# Designing a Minibinder for a GerMN Domain: A Worked Example

## The target and its site

The target is a GerMN domain-containing protein from Actinomycetes, possibly one domain of a longer chain. The binder is a 78-residue minibinder. Every structure here is a computer prediction, and every outcome is an estimate drawn from the predicted interface; nothing has been measured.

Target sequence: MAATAALAGCGISDAGPRNAGAPAVGGLNREGSELVRVYFLTPDGPWPATRPAPPGAGPQQALDALLGGPTAQERARGLDTALPAGSRVGVQTSAGTVDLRLPWTVAELAGAAVSQLVCTAAAAPGIPGGKPPVDVVVRVHEAGFEGSPWEVGCDETGTVVPRGHAPSG

The site combines three surfaces. Target strands supply Leu35, Arg37 and the stretch from Pro46 to Pro52, a helix supplies Gln73, Glu74 and Arg77, and a loop supplies Thr157. It is a mixed surface: greasy patches, exposed backbone and several positive charges.

Starting binder sequence: SLSEEDIKEIVDVKKNGKYYELLIIDLETGEYYDSDIEEALEDLKEGPVIAVFADKNGIYELSEEDVEEILYELEKLQ

Predicted starting complex, target first:
Amino acid sequence: MAATAALAGCGISDAGPRNAGAPAVGGLNREGSELVRVYFLTPDGPWPATRPAPPGAGPQQALDALLGGPTAQERARGLDTALPAGSRVGVQTSAGTVDLRLPWTVAELAGAAVSQLVCTAAAAPGIPGGKPPVDVVVRVHEAGFEGSPWEVGCDETGTVVPRGHAPSG
Amino acid sequence: SLSEEDIKEIVDVKKNGKYYELLIIDLETGEYYDSDIEEALEDLKEGPVIAVFADKNGIYELSEEDVEEILYELEKLQ
Repeated sequence: MAATAALAGCGISDAGPRNAGAPAVGGLNREGSELVRVYFLTPDGPWPATRPAPPGAGPQQALDALLGGPTAQERARGLDTALPAGSRVGVQTSAGTVDLRLPWTVAELAGAAVSQLVCTAAAAPGIPGGKPPVDVVVRVHEAGFEGSPWEVGCDETGTVVPRGHAPSG
Repeated sequence: SLSEEDIKEIVDVKKNGKYYELLIIDLETGEYYDSDIEEALEDLKEGPVIAVFADKNGIYELSEEDVEEILYELEKLQ
């Protein structure tokens, strides 16, 4: 988007009401930016950090932010990550759905790292269909595997839960 | 402005030392910085900014009135 929008850093794109996961920040009327929720970790589990993002930011930008790790301020507040540094995840969307193409197998990741990926994807702005995060289907495609992806979602507690799928056979 | 339930949730988070963020976002530049409830009132009075409170449950834009009400409720609980 325009450089001014990147400098502005304000926008509304979160789905759902303010009290359900990542509600939108209301009332910003500039060439907007979006607030994104990026799931890091506390001792109590996955926890969303909030950051402004440029207008038009979507799930790829949210996942890139996640893989960049917590800021110094976020670390000072006790947030951490279980995801490997320096990696990138491929992201595609369709109505109500985010496909994540991992450079790892799921077995290589701690369960907490999978939660960070899935919950950040589900809460991302810009997913077609306008579904609240709890209703987004995340398809997790493992490195080197061309079969059916994991079909999961993120519930209101930050827990990865199974979603329906069609058998690939 | 926020509902009574939202105010109560924010008060609970703040009082109990739970994790939260408060961001001040400058509407002219789009730059943002971390702040706190007590400082947000002055920021809101001084510039074209918004104040955003975020915790596990959601993201809440705070008006001056919301900040005043939150501070009032926190004082009552001491």

In the starting model, the binder's Tyr19 packs against target Trp47, Arg77 and Leu79. Glu21 hydrogen-bonds to Thr50 and pairs with Arg77, though it also lies near the like-charged Glu74. Binder Asp34 pairs with Arg77 too, while Ile25 and Tyr32 cover Pro52.

Each step below mutates the baseline, the best design so far. Mutations join the baseline only when the step is predicted to improve on it; otherwise the next step begins from the same baseline.

## The central strands and the Trp47 loop

The first step combines leucine 2 to glycine, leucine 27 to phenylalanine and isoleucine 59 to valine. Leu2 and Leu27 lie in binder loops and only graze target Arg18 and Arg30. Ile59, on strand 4, packs on Leu35, Arg37 and Thr50. The modelled interaction gets weaker, and the new side chains cannot be placed reliably. Valine is smaller than isoleucine, so it may fill the space at Leu35 less well, but the three changes cannot be separated.

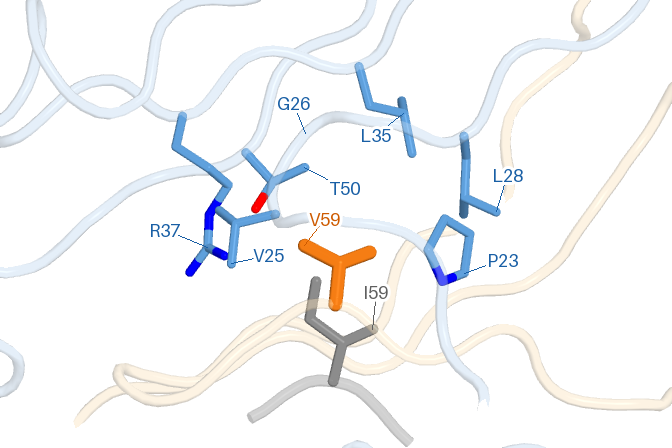
Isoleucine 59 to valine, with the old side chain in gray, the new one in orange, and target residues including Leu35, Arg37 and Thr50 in blue. These views use one predicted model apiece and draw its polar contacts as dashes; only those that persist from model to model count as bonds in the text.

The next step joins leucine 23 to phenylalanine, aspartate 34 to serine and lysine 56 to asparagine. Leu23 packs on Thr50; Asp34 hydrogen-bonds to Gln73 and forms a salt bridge with Arg77; Lys56 packs on Trp47 and Thr157. Predicted affinity is much lower, and the new contacts are too uncertain to read. Serine carries no charge to pair with Arg77, which probably contributes.

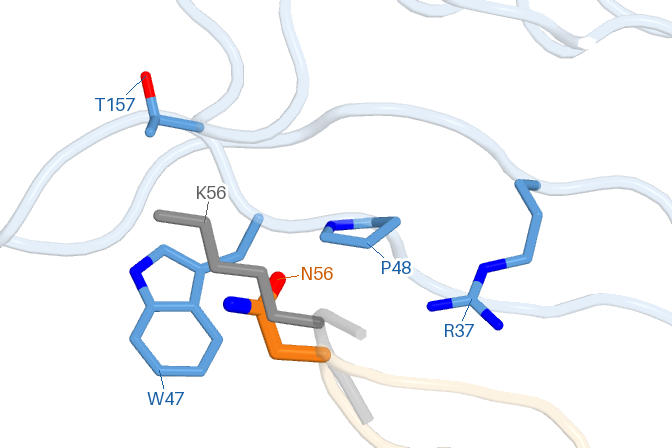
Lysine 56 to asparagine, beside target Arg37, Trp47, Pro48 and Thr157.

Position 34 changes again in a step with aspartate 26 to phenylalanine, tyrosine 32 to lysine and aspartate 34 to glycine. Asp26 has no steady target contact, Tyr32 packs on Pro52, and Asp34 holds Gln73 and Arg77 as before. The step is predicted to destabilize the complex, without a dependable placement for the new residues. Glycine has no side chain with which to hold Arg77, a likely part of the cost.

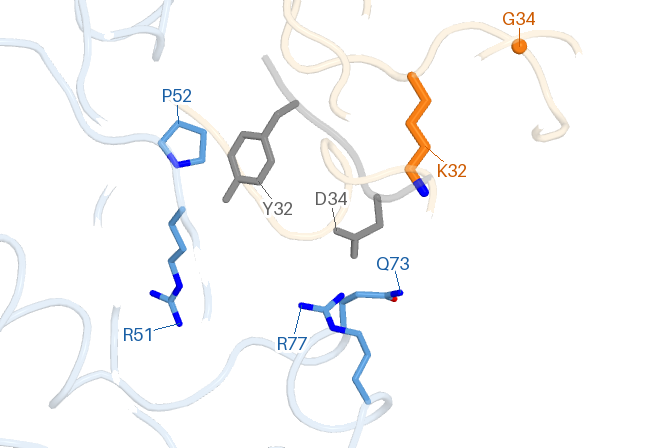
Aspartate 34 to glycine and tyrosine 32 to lysine, laid onto the earlier pose near target Arg51, Pro52, Gln73 and Arg77.

## Tyr32 and the binder's periphery

Here tyrosine 32 to phenylalanine accompanies glycine 58 to glutamate and tyrosine 60 to aspartate. Tyr32 covers Pro52, Gly58 lightly touches Pro23 and Arg37, and Tyr60 has no steady target contact. The combination is computed to be strongly unfavorable, and its interface is not modelled clearly. Phenylalanine keeps the aromatic ring, so the known contacts do not explain the size of the drop.

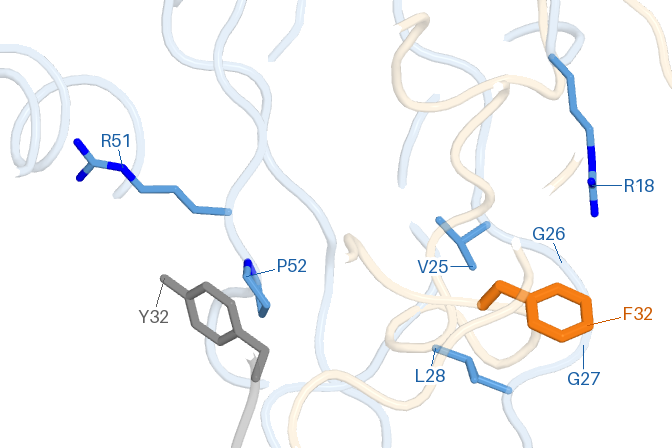
Tyrosine 32 to phenylalanine, laid onto the earlier pose near target Arg51 and Pro52.

The same tyrosine 32 to phenylalanine mutation returns with leucine 2 to glutamate and leucine 27 to phenylalanine. The old residues touch Pro52 firmly, and Arg18 and Arg30 only in passing. Again the modelled interaction becomes far weaker, with no trustworthy new contacts. Glutamate could in principle attract Arg18, yet no benefit appears; the contacts leave the result unexplained.

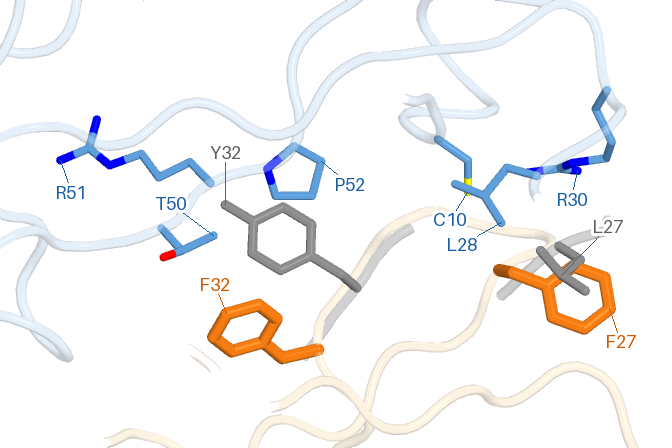
Tyrosine 32 to phenylalanine and leucine 27 to phenylalanine, laid onto the earlier pose near target Arg30, Arg51 and Pro52.

A single mutation follows: glutamate 61 to lysine, on strand 4, where the old side chain just reaches Gly26. This change alone is expected to reduce affinity, though the position of the lysine is unclear. Replacing a negative charge with a positive one may suit this side poorly, since target Arg18 and Arg30 lie in the neighborhood.

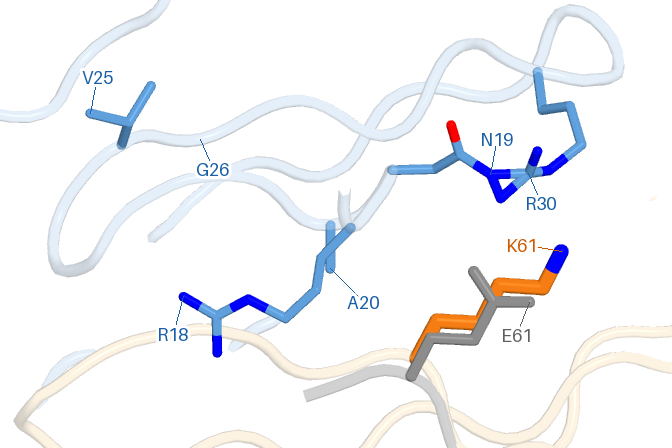
Glutamate 61 to lysine, near target Arg18, Gly26 and Arg30.

Next come leucine 2 to tyrosine, aspartate 26 to glutamate and glutamate 28 to aspartate. Leu2 merely grazes Arg18, and the two acids make no steady target contact. Even so, the predicted complex is much less stable, and its new contacts cannot be resolved. Both acidic swaps preserve charge, and nothing in the contacts accounts for the loss.

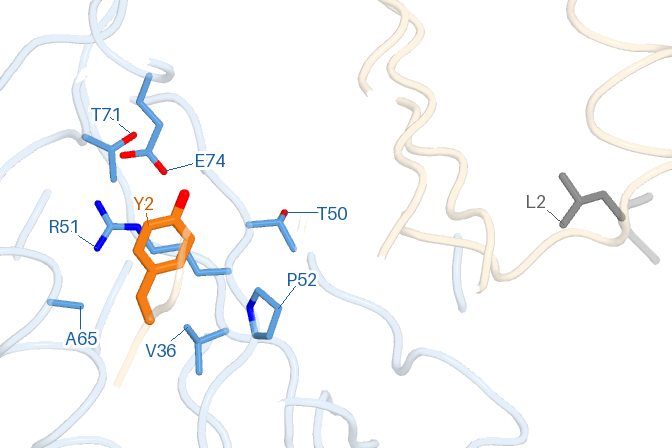
Leucine 2 to tyrosine, laid onto the earlier pose with target Val36, Thr50, Pro52 and Glu74 among the residues drawn.

## The Tyr19 loop and neighboring strands

This step makes tyrosine 19 to lysine, tyrosine 20 to arginine and aspartate 55 to methionine. Tyr19 packs on Trp47, Arg77 and Leu79, Tyr20 brushes Arg77, and the backbone of Asp55 hydrogen-bonds to Arg37. Predicted affinity falls, and the altered loop has no reliable placement. Two new positive charges near Arg77 are a plausible source of repulsion.

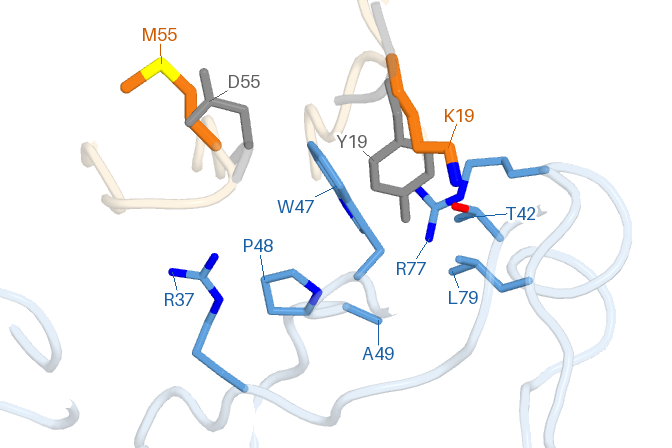
Tyrosine 19 to lysine and aspartate 55 to methionine, near target Arg37, Trp47, Arg77 and Leu79.

Larger side chains arrive with glycine 30 to tyrosine, alanine 54 to tyrosine and isoleucine 59 to arginine. Gly30 has no steady target contact, Ala54 lightly meets Thr50, and Ile59 packs on Leu35, Arg37 and Thr50. The set is predicted to destabilize the complex severely, leaving no clear contacts to inspect. Arginine 59 would bring a positive charge toward Arg37, which may be one cause.

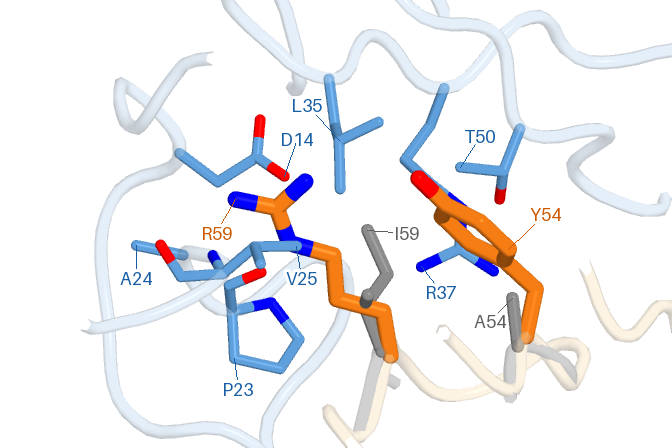
Isoleucine 59 to arginine and alanine 54 to tyrosine, laid onto the earlier pose near target Leu35, Arg37 and Thr50.

## Position 56, between Trp47 and Thr157

Now glycine 30 to asparagine, isoleucine 50 to arginine and lysine 56 to arginine are made together. Gly30 lacks a steady target contact, Ile50 barely meets Leu28, and Lys56 packs on Trp47 and Thr157. The modelled interaction gets stronger, so all three join the baseline. The pose shifts: Asn30 packs on Pro52, Arg50 lightly touches Ser33 and Leu35, and the side chain of Arg56 hydrogen-bonds to the backbone of Pro46 and Thr157 while still packing on Trp47. Arginine's extra hydrogen-bonding capacity may help, although the gain belongs to the set.

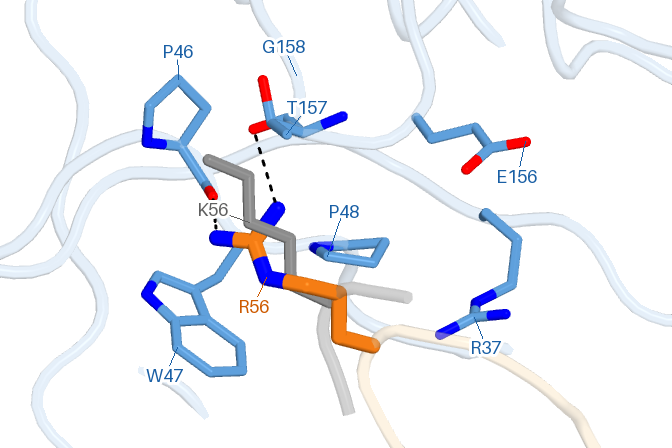
Lysine 56 to arginine, near target Pro46, Trp47, Glu156 and Thr157.

## Position 54, beside Thr50

A lone mutation takes alanine 54 to serine on strand 3, where alanine makes light contact with Arg37 and Thr50. It is computed to be favorable and is carried forward. Ser54 now hydrogen-bonds to Thr50, a contact alanine's side chain cannot make and a likely reason for the gain. The pose also moves: Lys18 forms a salt bridge with target Asp44, and Tyr19 hydrogen-bonds to it, while some packing by Glu21, Leu23 and Ile59 is lost.

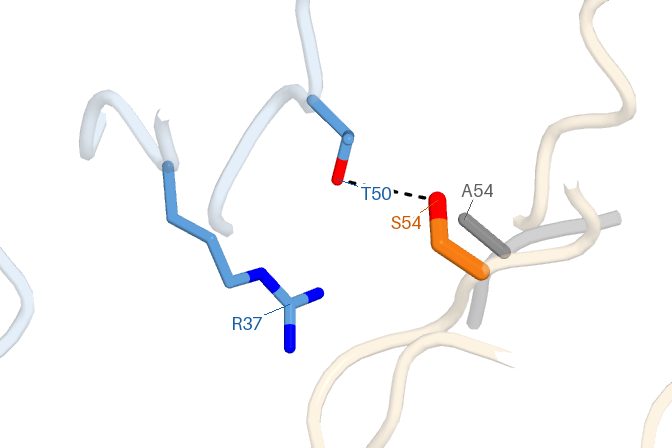
Alanine 54 to serine, near target Arg37 and Thr50.

## Position 21, over Thr50 and Arg77

Glutamate 21 to glutamine is tried alone. In the current baseline, Glu21 hydrogen-bonds to the backbone of Thr50 and packs on Thr50 and Arg77. The mutation is expected to reduce affinity. Gln21 keeps those same contacts, so the position itself offers no explanation; the shifted pose, however, loses both binder contacts with Asp44, a possible reason, along with Asn30's packing on Pro52.

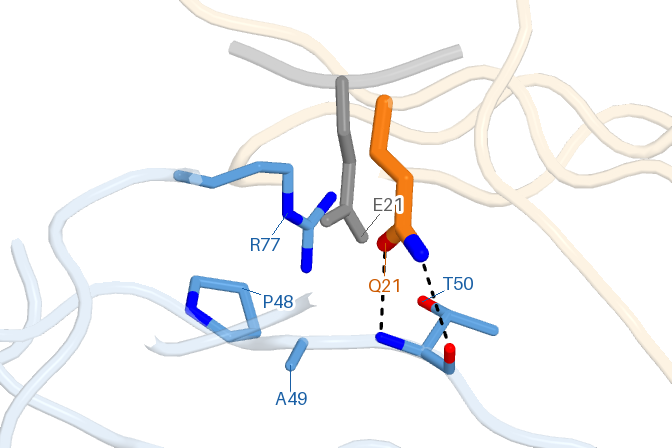
Glutamate 21 to glutamine, near target Pro48, Ala49, Thr50 and Arg77.

The glutamine returns with tyrosine 20 to glycine and leucine 27 to glutamate. Tyr20 brushes Arg77, and Leu27 brushes target Glu31. Predicted affinity is again lower than the baseline's. Gln21 holds its contacts and Leu23 packs on Thr50, but Tyr19 loses its hydrogen bond to Asp44 and Arg50 comes near the like-charged Arg30. That repulsion may contribute.

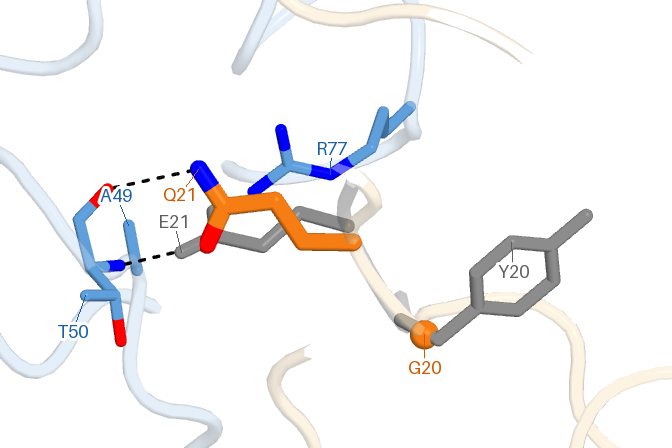
Glutamate 21 to glutamine and tyrosine 20 to glycine, with the old binder laid onto the new pose near target Ala49, Thr50 and Arg77.

A third combination pairs glutamate 21 to glutamine with tyrosine 60 to phenylalanine and glutamate 61 to aspartate. Neither Tyr60 nor Glu61 has a steady target contact in the baseline. This set is predicted to stabilize the complex, and it becomes the new baseline. Gln21's contacts are unchanged and residues 60 and 61 still make no steady contact, but Leu23 now packs on Thr50, Arg51 and Pro52. That added greasy packing may explain the gain. Since glutamine alone is unfavorable, the benefit depends on its companions, whose shares are unknown.

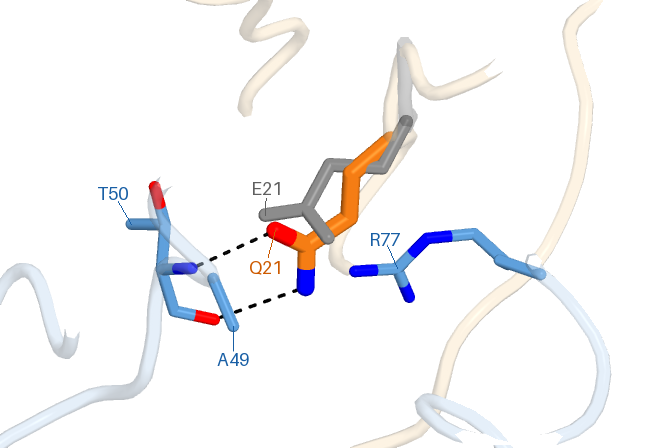
Glutamate 21 to glutamine, near target Ala49, Thr50 and Arg77.

## The Arg30 side and the charged contacts

The next step changes leucine 27 to tyrosine, glutamate 64 to glutamine and glutamate 65 to methionine. Leu27 barely reaches Arg30, and the two helix residues make no steady target contact. The modelled interaction gets much weaker. Tyr27 does pack on Arg30 and Tyr19 packs on Arg77, yet the Lys18 salt bridge with Asp44 disappears. Losing that charge pair may matter more than the new packing.

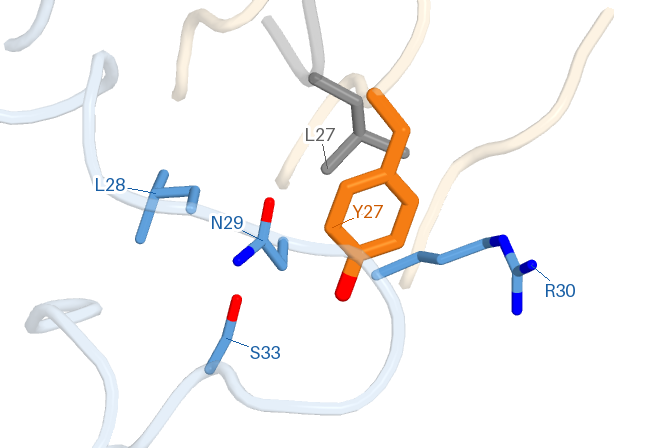
Leucine 27 to tyrosine, near target Leu28, Asn29, Arg30 and Ser33.

On the neighboring strands, arginine 50 to tyrosine, valine 52 to arginine and aspartate 61 to tyrosine are combined. Arg50 and Val52 pack on Leu35; Asp61 has no steady target contact. The result is computed to be highly unfavorable, and the new side chains have no dependable positions. Arginine 52 would put a charge where a greasy residue meets Leu35, a probable penalty.

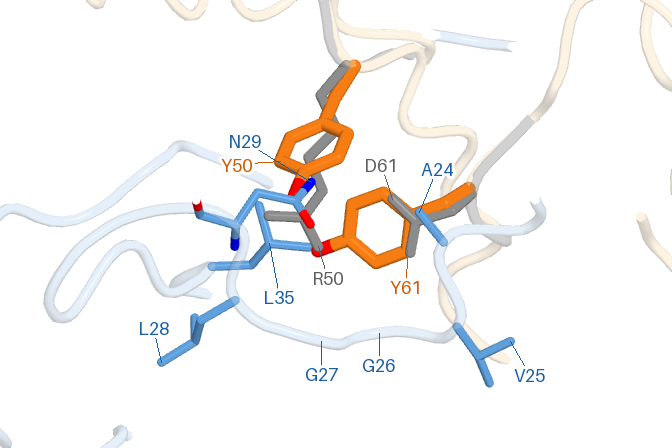
Arginine 50 to tyrosine and aspartate 61 to tyrosine, laid onto the earlier pose near target Leu28, Asn29 and Leu35.

The last step sets aspartate 34 to glutamate, arginine 50 to phenylalanine and arginine 56 to glutamate. Asp34 holds Gln73 and Arg77, Arg50 packs on Leu35, and Arg56 hydrogen-bonds to the backbone of Pro46 and Thr157. Affinity is predicted to drop. Glu34 keeps its salt bridge and Phe50 moves to Arg30 and Ser33, but Glu56 makes only glancing contacts. Losing the hydrogen bonds of Arg56 is a likely cost.

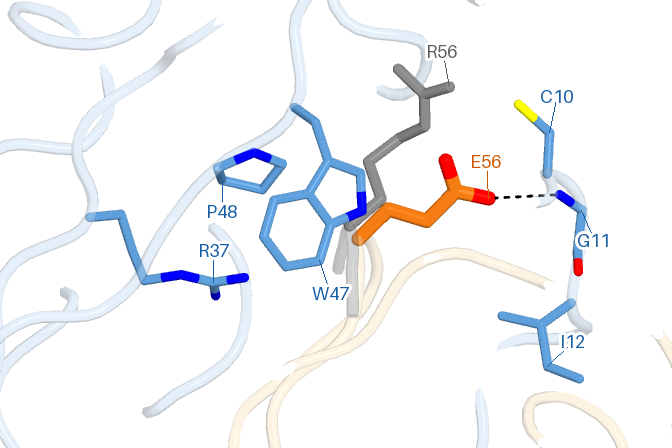
Arginine 56 to glutamate, with the old binder laid onto the new pose near target Cys10, Arg37, Trp47 and Pro48.

## The whole interface

The best design overall is therefore the baseline that gained glutamine 21, phenylalanine 60 and aspartate 61, on top of asparagine 30, arginine 50, serine 54 and arginine 56. Its predicted affinity is far higher than the starting design's.

Final binder sequence: SLSEEDIKEIVDVKKNGKYYQLLIIDLETNEYYDSDIEEALEDLKEGPVRAVFSDRNGIFDLSEEDVEEILYELEKLQ

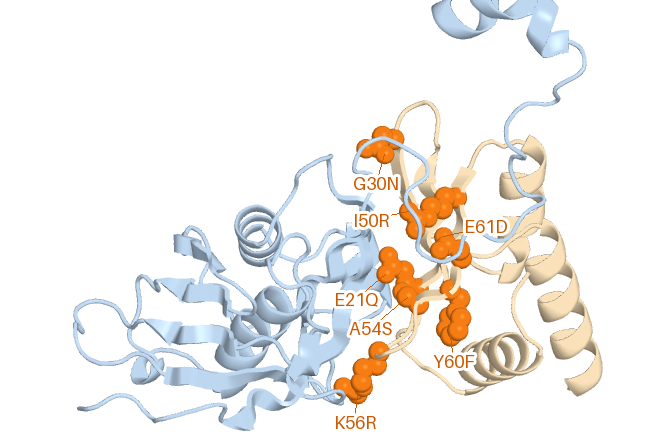
The final complex, with the target in pale blue, the binder in pale orange, and side chains that differ from the start as orange spheres.

## What this target wants from a binder

The predictions favor a greasy and aromatic core ringed by matched charges. Leu23, Ile25 and Tyr32 cover the Thr50 to Pro52 stretch, and Val52 packs on Leu35. Replacements at 23, 32, 52 and 59 all fall in weaker sets, but never alone, so keeping the original residues is a cautious choice.

Position 34 favors an acid facing Arg77: serine and glycine appear in weaker sets, while glutamate keeps the salt bridge without rescuing its set. Position 56 favors arginine, which reaches the backbone of Pro46 and Thr157; asparagine and glutamate both accompany losses. Lys18 and Tyr19 suit Asp44, and extra positive charge near Arg77 is best avoided.

The clearest single lesson is at position 54, where a small hydroxyl side chain facing Thr50 is predicted to help; tyrosine there belongs to a much weaker set. At position 61, lysine alone is unfavorable, whereas aspartate is tolerated in the best design. Glutamine 21 is favored only in company, a reminder that a mutation's predicted value depends on the design around it.